# Substitutions in an antibody Fv against an NADPH oxidoreductase

The target was NADPH oxidoreductase from Hexamita inflata.

Target sequence: MKTIIVLFHPAPDKSHRNALIQSHLQQLHNITYHIISQQPFDPIYEQTLLKQFDRIIFQYPLYNYNIPGIGKLYLDAVLDKKLFRNKWLRIIITTGQPRMFYKTKLIQTVFKSWECVSELCGFVFEDPFVLFGLQKESKIIELKKILKR

Starting Fv, numbered sequentially along each chain: VH: EVQLQESGPSLVKPSQTLSLTCSVTGDSVTNLFMSWIRKFPGNKLEYMGYISISGSTLYHPSLKSRISITRDTSKNQHYLQLSSVTTEDTATYYCANLRLDYWGEGTLVTVSA VL: DIVLTQSPATLSVTPGDSVSLSCRASQSISSSLHWYQQKSHESPRLLIKYASTLESGIPSRFSGSGSGTDFTLSINSVETEDFGMYFCQQTRSRLFTFGGGTKLEIK

Modelled complex:
């Protein structure tokens, strides 16, 4: 399954957890990494790029129970009700703090928001993946096995 | 709006290969996953598999040795081939998109001697 | 494989009755459960997506609920056009599976 991972991070060189995920997943030949940082992007180019893939994955650190601002700008400019229908959508989220610092109900609200986005754009929504602070590489290896296909 | 239409033989002999076509209008086959589903006598539905936008396939494990899903982008068509059929493969066959919100009309295929 | 078990197999009702159809998953599928209607000589029609979201154009007498393993399709005041087969289907796994169906028939 041809997959693009769009990583949203204002300073990707400073993200140890997202870099660790990338180091594992980019070994898969069906995975293309595409990093969106503070540089400008062309929405038409991005739409043309994303249309080529069977599965789109948005990866980002969780800031205040939400996506980084650059991610929101990207989604508002690039997502469309028609262009991405019948693709798989998955979310990869990293947190700075361990799981115990996050209320389960609030994390599930983030997931529900993405389910609504998925329905609006005509995606089929896959389970979100979250790497909490202090979680080990074994969680990433599990995800790698799921995405290998 | 996307429209799907199945075509192919209504009768196939045991041990032969069942071959069906799904003709697509209203969009390109390069923009769509194409699923095949069958409904057995007795109203049981089985998801047979798909071909993705990139041409990757997924097949039901029980069919994996006998099934092939392919496409022809110049004709805007998808194809199902099921080899070594038996009477247990008698069903109505449907093509559909990934979300299963667009379905063809279905075509009944009977496998008998 | 994720097995979906529907009950009852057949439900005989009079128009105007309210009914509930059950679908149980063999493992948690979160909200990735969808409901279809199939009338005689027609293709399946999507009614409910993601357990509870009504598909556009579906009458409001249809509703869905549930999460995890237990899901319910409800029809408030059955109309004559509602008789037929009802299937649940899951997208938690890439290998989609259907329930065995519930036949809704006139008493």
């Amino acid at each position: 399954m041809k997959t693009i991972i769009v990583l949203f991070h204002p300073a990707p060189d400073k993200s140890h957890r997202n870099a660790l995920i990338q180091s594992h997943l980019q070994q898969l030949h069906n995975i293309t990494y595409h990093i969106i940082s503070q540089q400008p992007f062309d929405p038409i180019y991005e739409q043309t790029l994303l249309k080529q893939f069977d599965r789109i994955i948005f990866q980002y650190p969780l800031y205040n129970y939400n996506i980084p601002g650059i991610g929101k700008l990207y989604l508002d400019a690039v997502l469309d009700k028609k262009l991405f229908r019948n693709k798989w959508l998955r979310i990869i989220i990293t947190t700075g703090q361990p799981r115990m610092f996050y209320k389960t109900k609030l994390i599930q609200t983030v997931f529900k928001s993405w389910e609504c986005v998925s329905e609006l754009c005509g995606f089929v929504f896959e389970d979100p993946f979250v790497l909490f602070g202090l979680q080990k590489e074994s969680k990433i290896i599990e995800l790698k096995k799921i995405l290998k296909r | 709006e996307v429209q799907l239409q199945e075509s192919g033989p209504s009768l196939v002999k045991p041990s032969q290969t069942l071959s069906l076509t799904c003709s697509v209008t209203g969009d390109s086959v390069t923009n769509l996953f194409m699923s095949w589903i069958r409904k057995f006598p007795g109203n049981k539905l089985e998801y047979m598999g798909y071909i993705s936008i990139s041409g990757s396939t997924l097949y039901h494990p029980s069919l994996k040795s006998r099934i092939s899903i392919t496409r022809d982008t110049s004709k805007n068509q998808h194809y199902l081939q099921l080899s070594s059929v038996t009477t247990e493969d008698t069903a109505t066959y449907y093509c559909a998109n990934l979300r299963l919100d667009y379905w063809g009309e279905g075509t009944l295929v009977t496998v008998s001697a | 494989d994720i097995v979906l078990t529907q009950s009852p197999a057949t439900l005989s009702v009079t128009p105007g009755d309210s009914v509930s159809l059950s679908c149980r998953a063999s493992q948690s599928i979160s909200s990735s459960l969808h409901w279809y209607q199939q009338k005689s000589h027609e293709s399946p029609r999507l009614l409910i997506k993601y357990a509870s979201t009504l598909e556009s154009g579906i009458p409001s007498r249809f509703s869905g609920s549930g999460s995890g393993t237990d899901f319910t399709l409800s029809i408030n005041s059955v109309e004559t056009e509602d008789f037929g087969m009802y299937f649940c289907q899951q997208t938690r796994s890439r290998l989609f599976t259907f329930g065995g169906g519930t036949k809704l028939e006139i008493k």

All structures and effects described here are computed predictions, untested by experiment.

## Trial 1

The first trial made heavy N31→D + light R94→D. Heavy N31 in CDR-H1 had grazed target R85, while light R94 in CDR-L3 had rested against target M1, W88 and R149.

Predicted affinity was essentially unchanged, leaving the starting design as the current lead. Light D94 formed a salt bridge with target R149 but lost M1, perhaps an even trade.

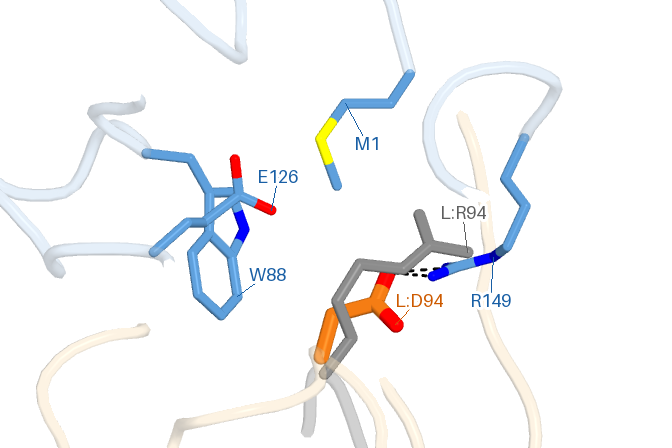
Light R94→D near target M1, W88 and R149, with the old side chain gray, the new one orange and target residues blue. The close-ups each come from a single predicted structure, whose polar contacts are dashed; the description keeps to bonds found in a majority of the models.

## Trial 2

Heavy T30→K + heavy N31→D + light R94→D repeated that pair and also replaced a CDR-H1 threonine that had no stable target contact.

Predicted affinity increased, and this became the current lead. Light D94 again paired with target R149, while heavy D27 gained a salt bridge to target R85 and heavy L32 met target N86. Only heavy K30 distinguished this design from trial 1, yet it made no lasting contact, so it may have acted indirectly through its loop.

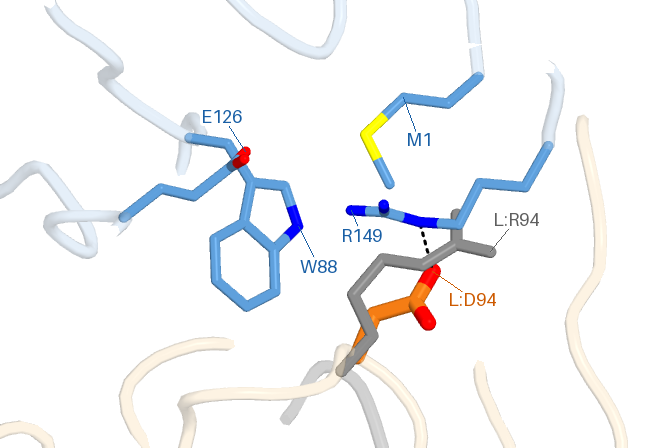
Light R94→D beside target M1, W88 and R149.

## Trial 3

Next came heavy L32→S + heavy Y50→H + light R92→V. The leucine had touched target N86, the tyrosine had brushed target M1, and the CDR-L3 arginine had formed a salt bridge with target D127.

The predicted effect was neutral, and the current lead stayed. The leucine contact and the salt bridge both disappeared, so the contacts do not explain this tolerance.

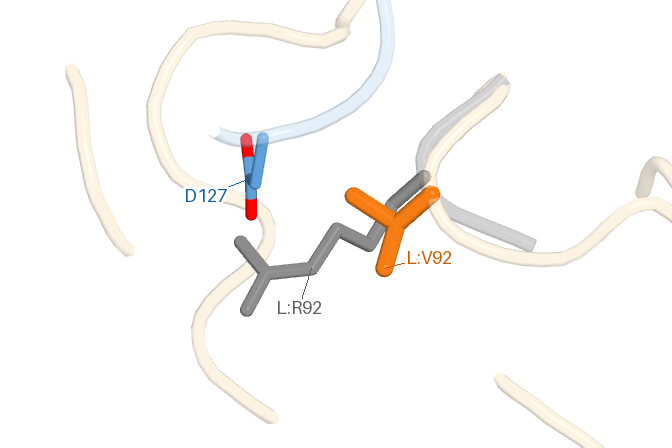
Light R92→V beside target D127.

## Trial 4

Light S32→K + light R92→K replaced a CDR-L1 serine that scarcely reached target F125 and D127, along with the arginine paired with D127.

The calculation favored the pair, and both were carried forward. Light K92 preserved the salt bridge. Light K32 added another to target D127, lay against E126 and hydrogen-bonded to the F125 backbone. Its greater reach and positive charge plausibly suited this acidic strand, although neither substitution was tested alone.

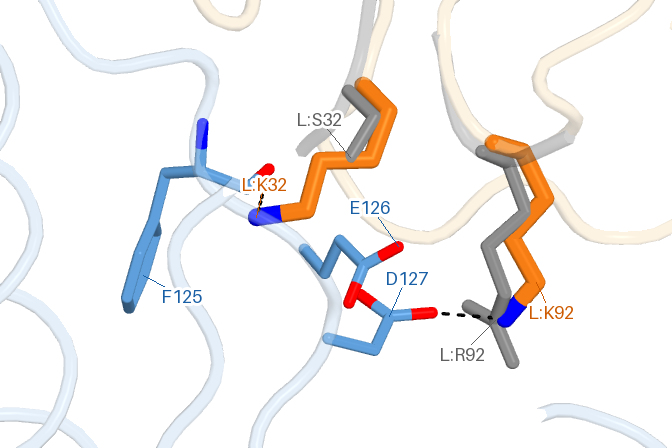
Light S32→K + light R92→K with target F125, E126 and D127.

## Trial 5

Heavy I53→T + heavy N97→F altered CDR-H2 and CDR-H3. The isoleucine had leaned on target K87, its backbone bonding to D54, and the asparagine had hydrogen-bonded to target N86.

Predicted affinity was lower than the current lead's, and neither was kept. Heavy T53 retained the backbone bond without the packing, while heavy F97 touched target N86 without a hydrogen bond. Either loss could have contributed.

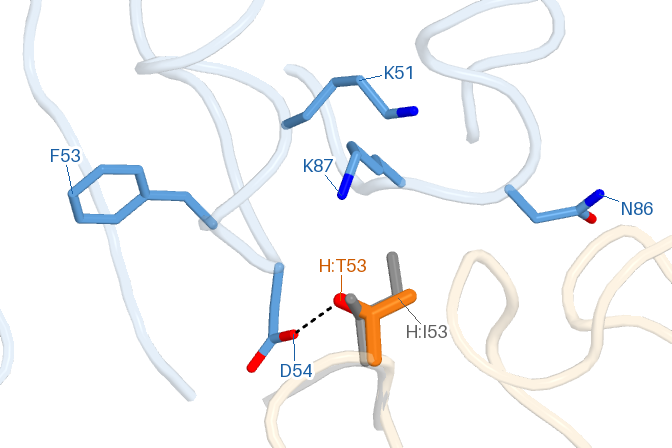
Heavy I53→T near target D54 and K87.

## Trial 6

Heavy I53→T + light T91→S replaced the isoleucine beside target K87 and a CDR-L3 threonine resting on target V124.

The predicted effect was negative, so the current lead stood. Heavy T53 gained a hydrogen bond to target D54 but left K87, and light S91 only skimmed target V124. Both smaller side chains offered less nonpolar surface, which the new bond apparently could not offset.

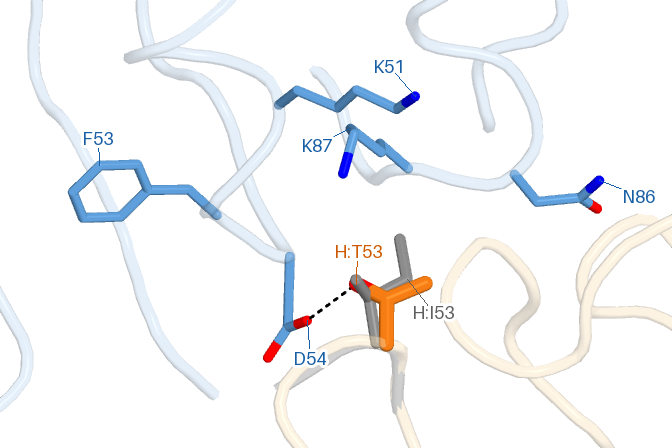
Heavy I53→T with target K51, D54 and K87.

## Trial 7

Heavy I53→T + light S31→N + light T91→S extended the previous pair to a CDR-L1 serine with no persistent contact in the current lead.

Predicted affinity roughly matched that of the current lead, which was retained. Light N31 hydrogen-bonded to target E115, and heavy T53 bonded to target D54 and K87. As the sole difference from trial 6, the asparagine appeared to cancel that deficit, probably because its longer amide could reach the target helix.

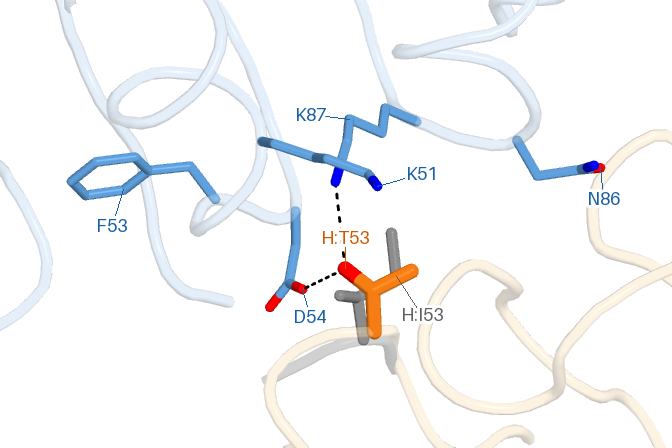
Heavy I53→T alongside target K51, D54 and K87.

## Trial 8

This trial combined heavy L98→Y + light S30→N + light T91→Q. The CDR-H3 leucine had nestled among target N86, K87, W88 and V124. Light S30 had hydrogen-bonded to target D127, and light T91 had touched target V124.

Predicted affinity decreased sharply, and the set was dropped. Light N30 kept its bond, but heavy Y98 lost target N86 and K87, and light Q91 made only glancing contacts. Heavy L32, I53 and N97 also lost interactions, suggesting that larger side chains had disturbed a close fit.

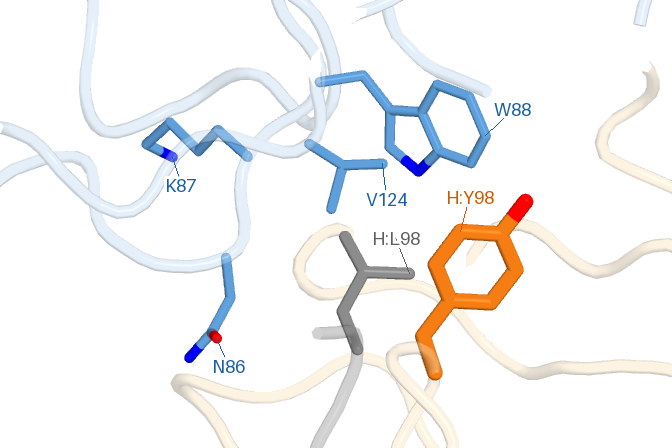
Heavy L98→Y among target N86, K87, W88 and V124.

## Trial 9

Light K32→H + light D94→R replaced the salt-bridge partners of target D127 and R149, respectively.

The pair was disfavored by the calculation and discarded. Light H32 offered target D127 a hydrogen bond in place of a salt bridge. Light R94 bonded to the backbone of target R149 but brought two positive charges together. Poorer charge matching was the likely cause.

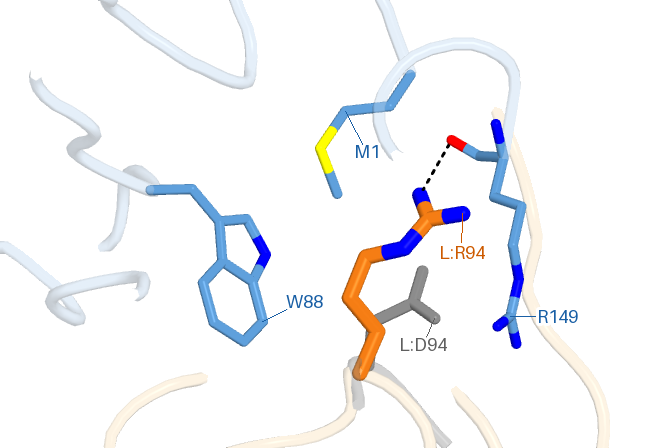
Light D94→R near target M1, W88 and R149.

## Trial 10

Heavy I53→T + heavy N97→F + light T91→S changed residues that had contacted target K87, N86 and V124, respectively.

Together they were expected to hurt binding, and the current lead remained. Packing on target K87 vanished and that on V124 faded, as in trial 6. Adding the phenylalanine, which lay against target N86, apparently did not compensate.

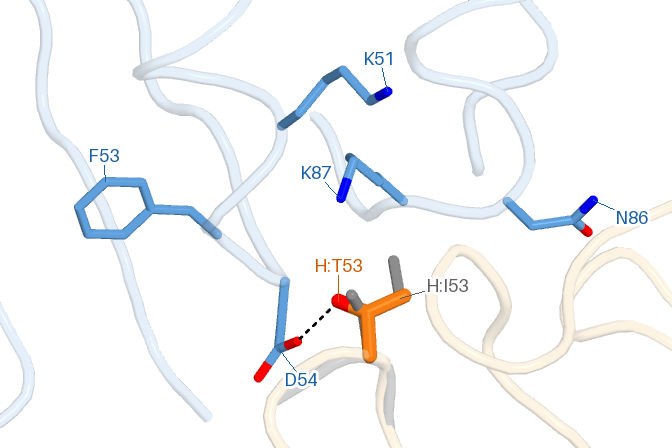
Heavy I53→T beside target D54, N86 and K87.

## Trial 11

Heavy K30→S + light D94→R removed a lysine without a regular target partner and the aspartate paired with target R149.

Predicted affinity decreased, and neither was adopted. Heavy S30 made no stable contact, while light R94 packed in place but could not form the salt bridge. Together with trial 9, this suggested a preference for an acid here, though neither trial isolated it.

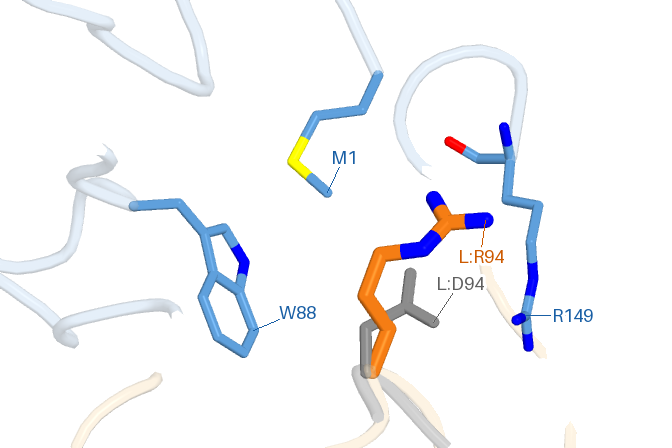
Light D94→R with target M1, W88 and R149.

## Trial 12

Heavy M34→V + heavy I53→T + light T91→S joined the trial 6 pair to a change at a CDR-H1 methionine lacking any sustained target contact.

The calculation disfavored this set relative to the current lead, which stayed. Packing on target K87 and V124 again suffered, and heavy D27 lost its salt bridge to target R85. These losses probably added up.

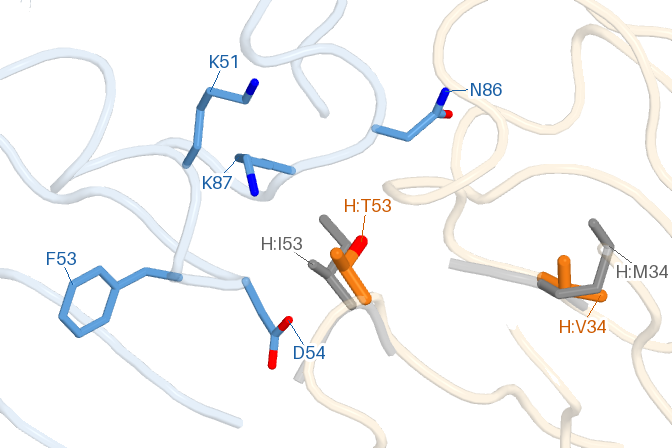
Heavy I53→T + heavy M34→V, shown with target D54, N86 and K87.

## Trial 13

Heavy N97→F + light S31→N replaced the asparagine bonded to target N86 and the unengaged CDR-L1 serine.

Predicted affinity was higher, making this the current lead. Light N31 again hydrogen-bonded to target E115, while heavy F97 kept only packing against target N86. Trial 7 pointed to light N31 as a likely contributor. Whether the phenylalanine helped or was merely tolerated remained unresolved.

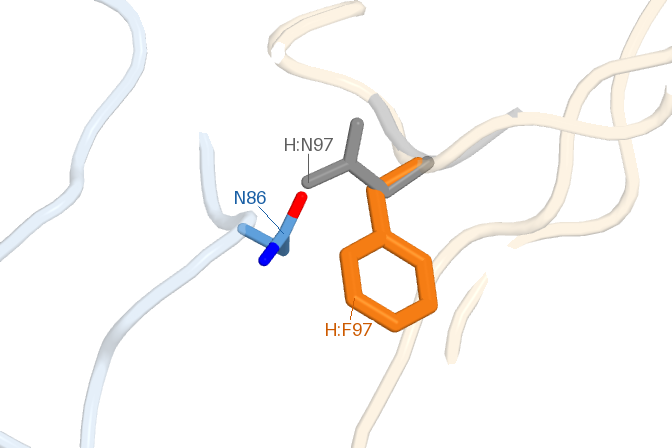
Heavy N97→F beside target N86.

## Trial 14

Heavy F97→L + light S93→T exchanged the ring lying against target N86 and a CDR-L3 serine that grazed target W88.

Little changed in predicted affinity, so the current lead was kept. Both new residues reproduced the old contacts, suggesting that heavy position 97 did not require an aromatic ring.

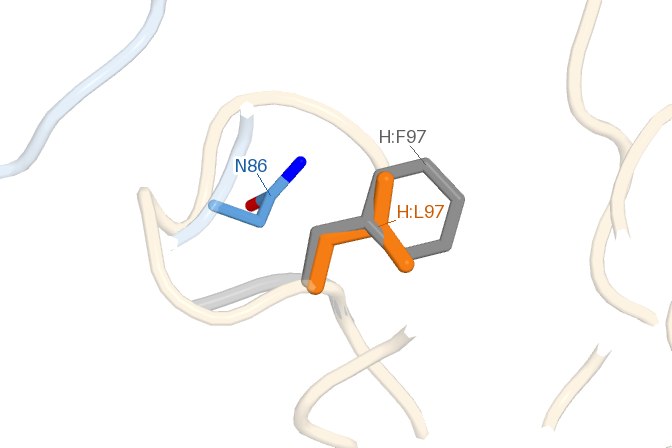
Heavy F97→L beside target N86.

## Trial 15

Heavy D27→K + heavy S52→N replaced the CDR-H1 aspartate paired with target R85 and a CDR-H2 serine hydrogen-bonded to target D54.

The predicted effect was negative, and both were set aside. Heavy N52 preserved the hydrogen bond, but heavy K27 lost the salt bridge and heavy F33 slipped off target W88. Charge reversal was a plausible cause, though the asparagine could have shared the blame.

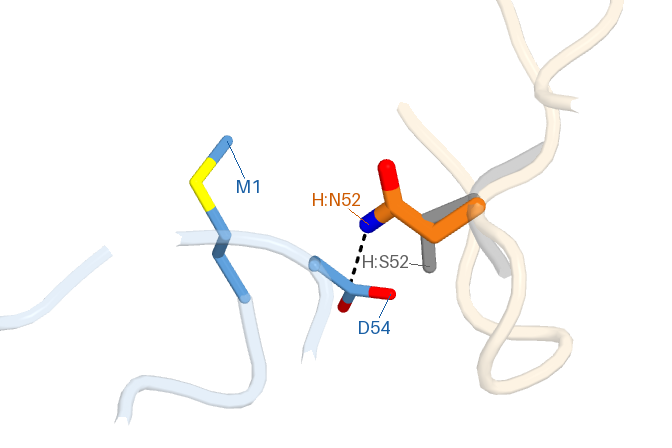
Heavy S52→N near target M1 and D54.

## The final design

The best design came from trial 13, with far higher predicted affinity than the start and a confidently modelled interface. It carried heavy T30→K + N31→D + N97→F and light S31→N + S32→K + R92→K + R94→D.

Final sequence: VH: EVQLQESGPSLVKPSQTLSLTCSVTGDSVKDLFMSWIRKFPGNKLEYMGYISISGSTLYHPSLKSRISITRDTSKNQHYLQLSSVTTEDTATYYCAFLRLDYWGEGTLVTVSA VL: DIVLTQSPATLSVTPGDSVSLSCRASQSISNKLHWYQQKSHESPRLLIKYASTLESGIPSRFSGSGSGTDFTLSINSVETEDFGMYFCQQTKSDLFTFGGGTKLEIK

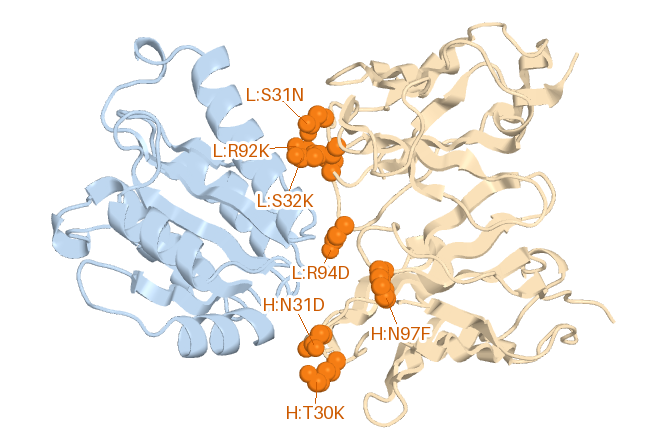
The final complex, with the target pale blue, the binder pale orange and side chains differing from the start as orange spheres.

## What the predictions favored

The predictions favored a compact core, with leucine at heavy 98 among target N86, K87, W88 and V124, isoleucine at heavy 53 against target K87, and threonine at light 91 against target V124. Heavy F33 and light F96 lined target W88, and heavy S54, heavy R99 and light Y50 supplied hydrogen bonds, but these five were never varied.

Around that core, the favored designs matched the target's charges: lysines at light 32 and 92 for target D127, and aspartates at heavy 27 and light 94 for target R85 and R149. Asparagine at light 31 suited target E115. Heavy 97 accepted phenylalanine or leucine, and lysine at heavy 30 was expected to help for reasons the contacts did not reveal.

The combinations to avoid enlarged heavy 98 and light 91 together, trimmed heavy 53 and light 91 without a gain elsewhere, or put positive residues in place of the aspartates facing the target's arginines.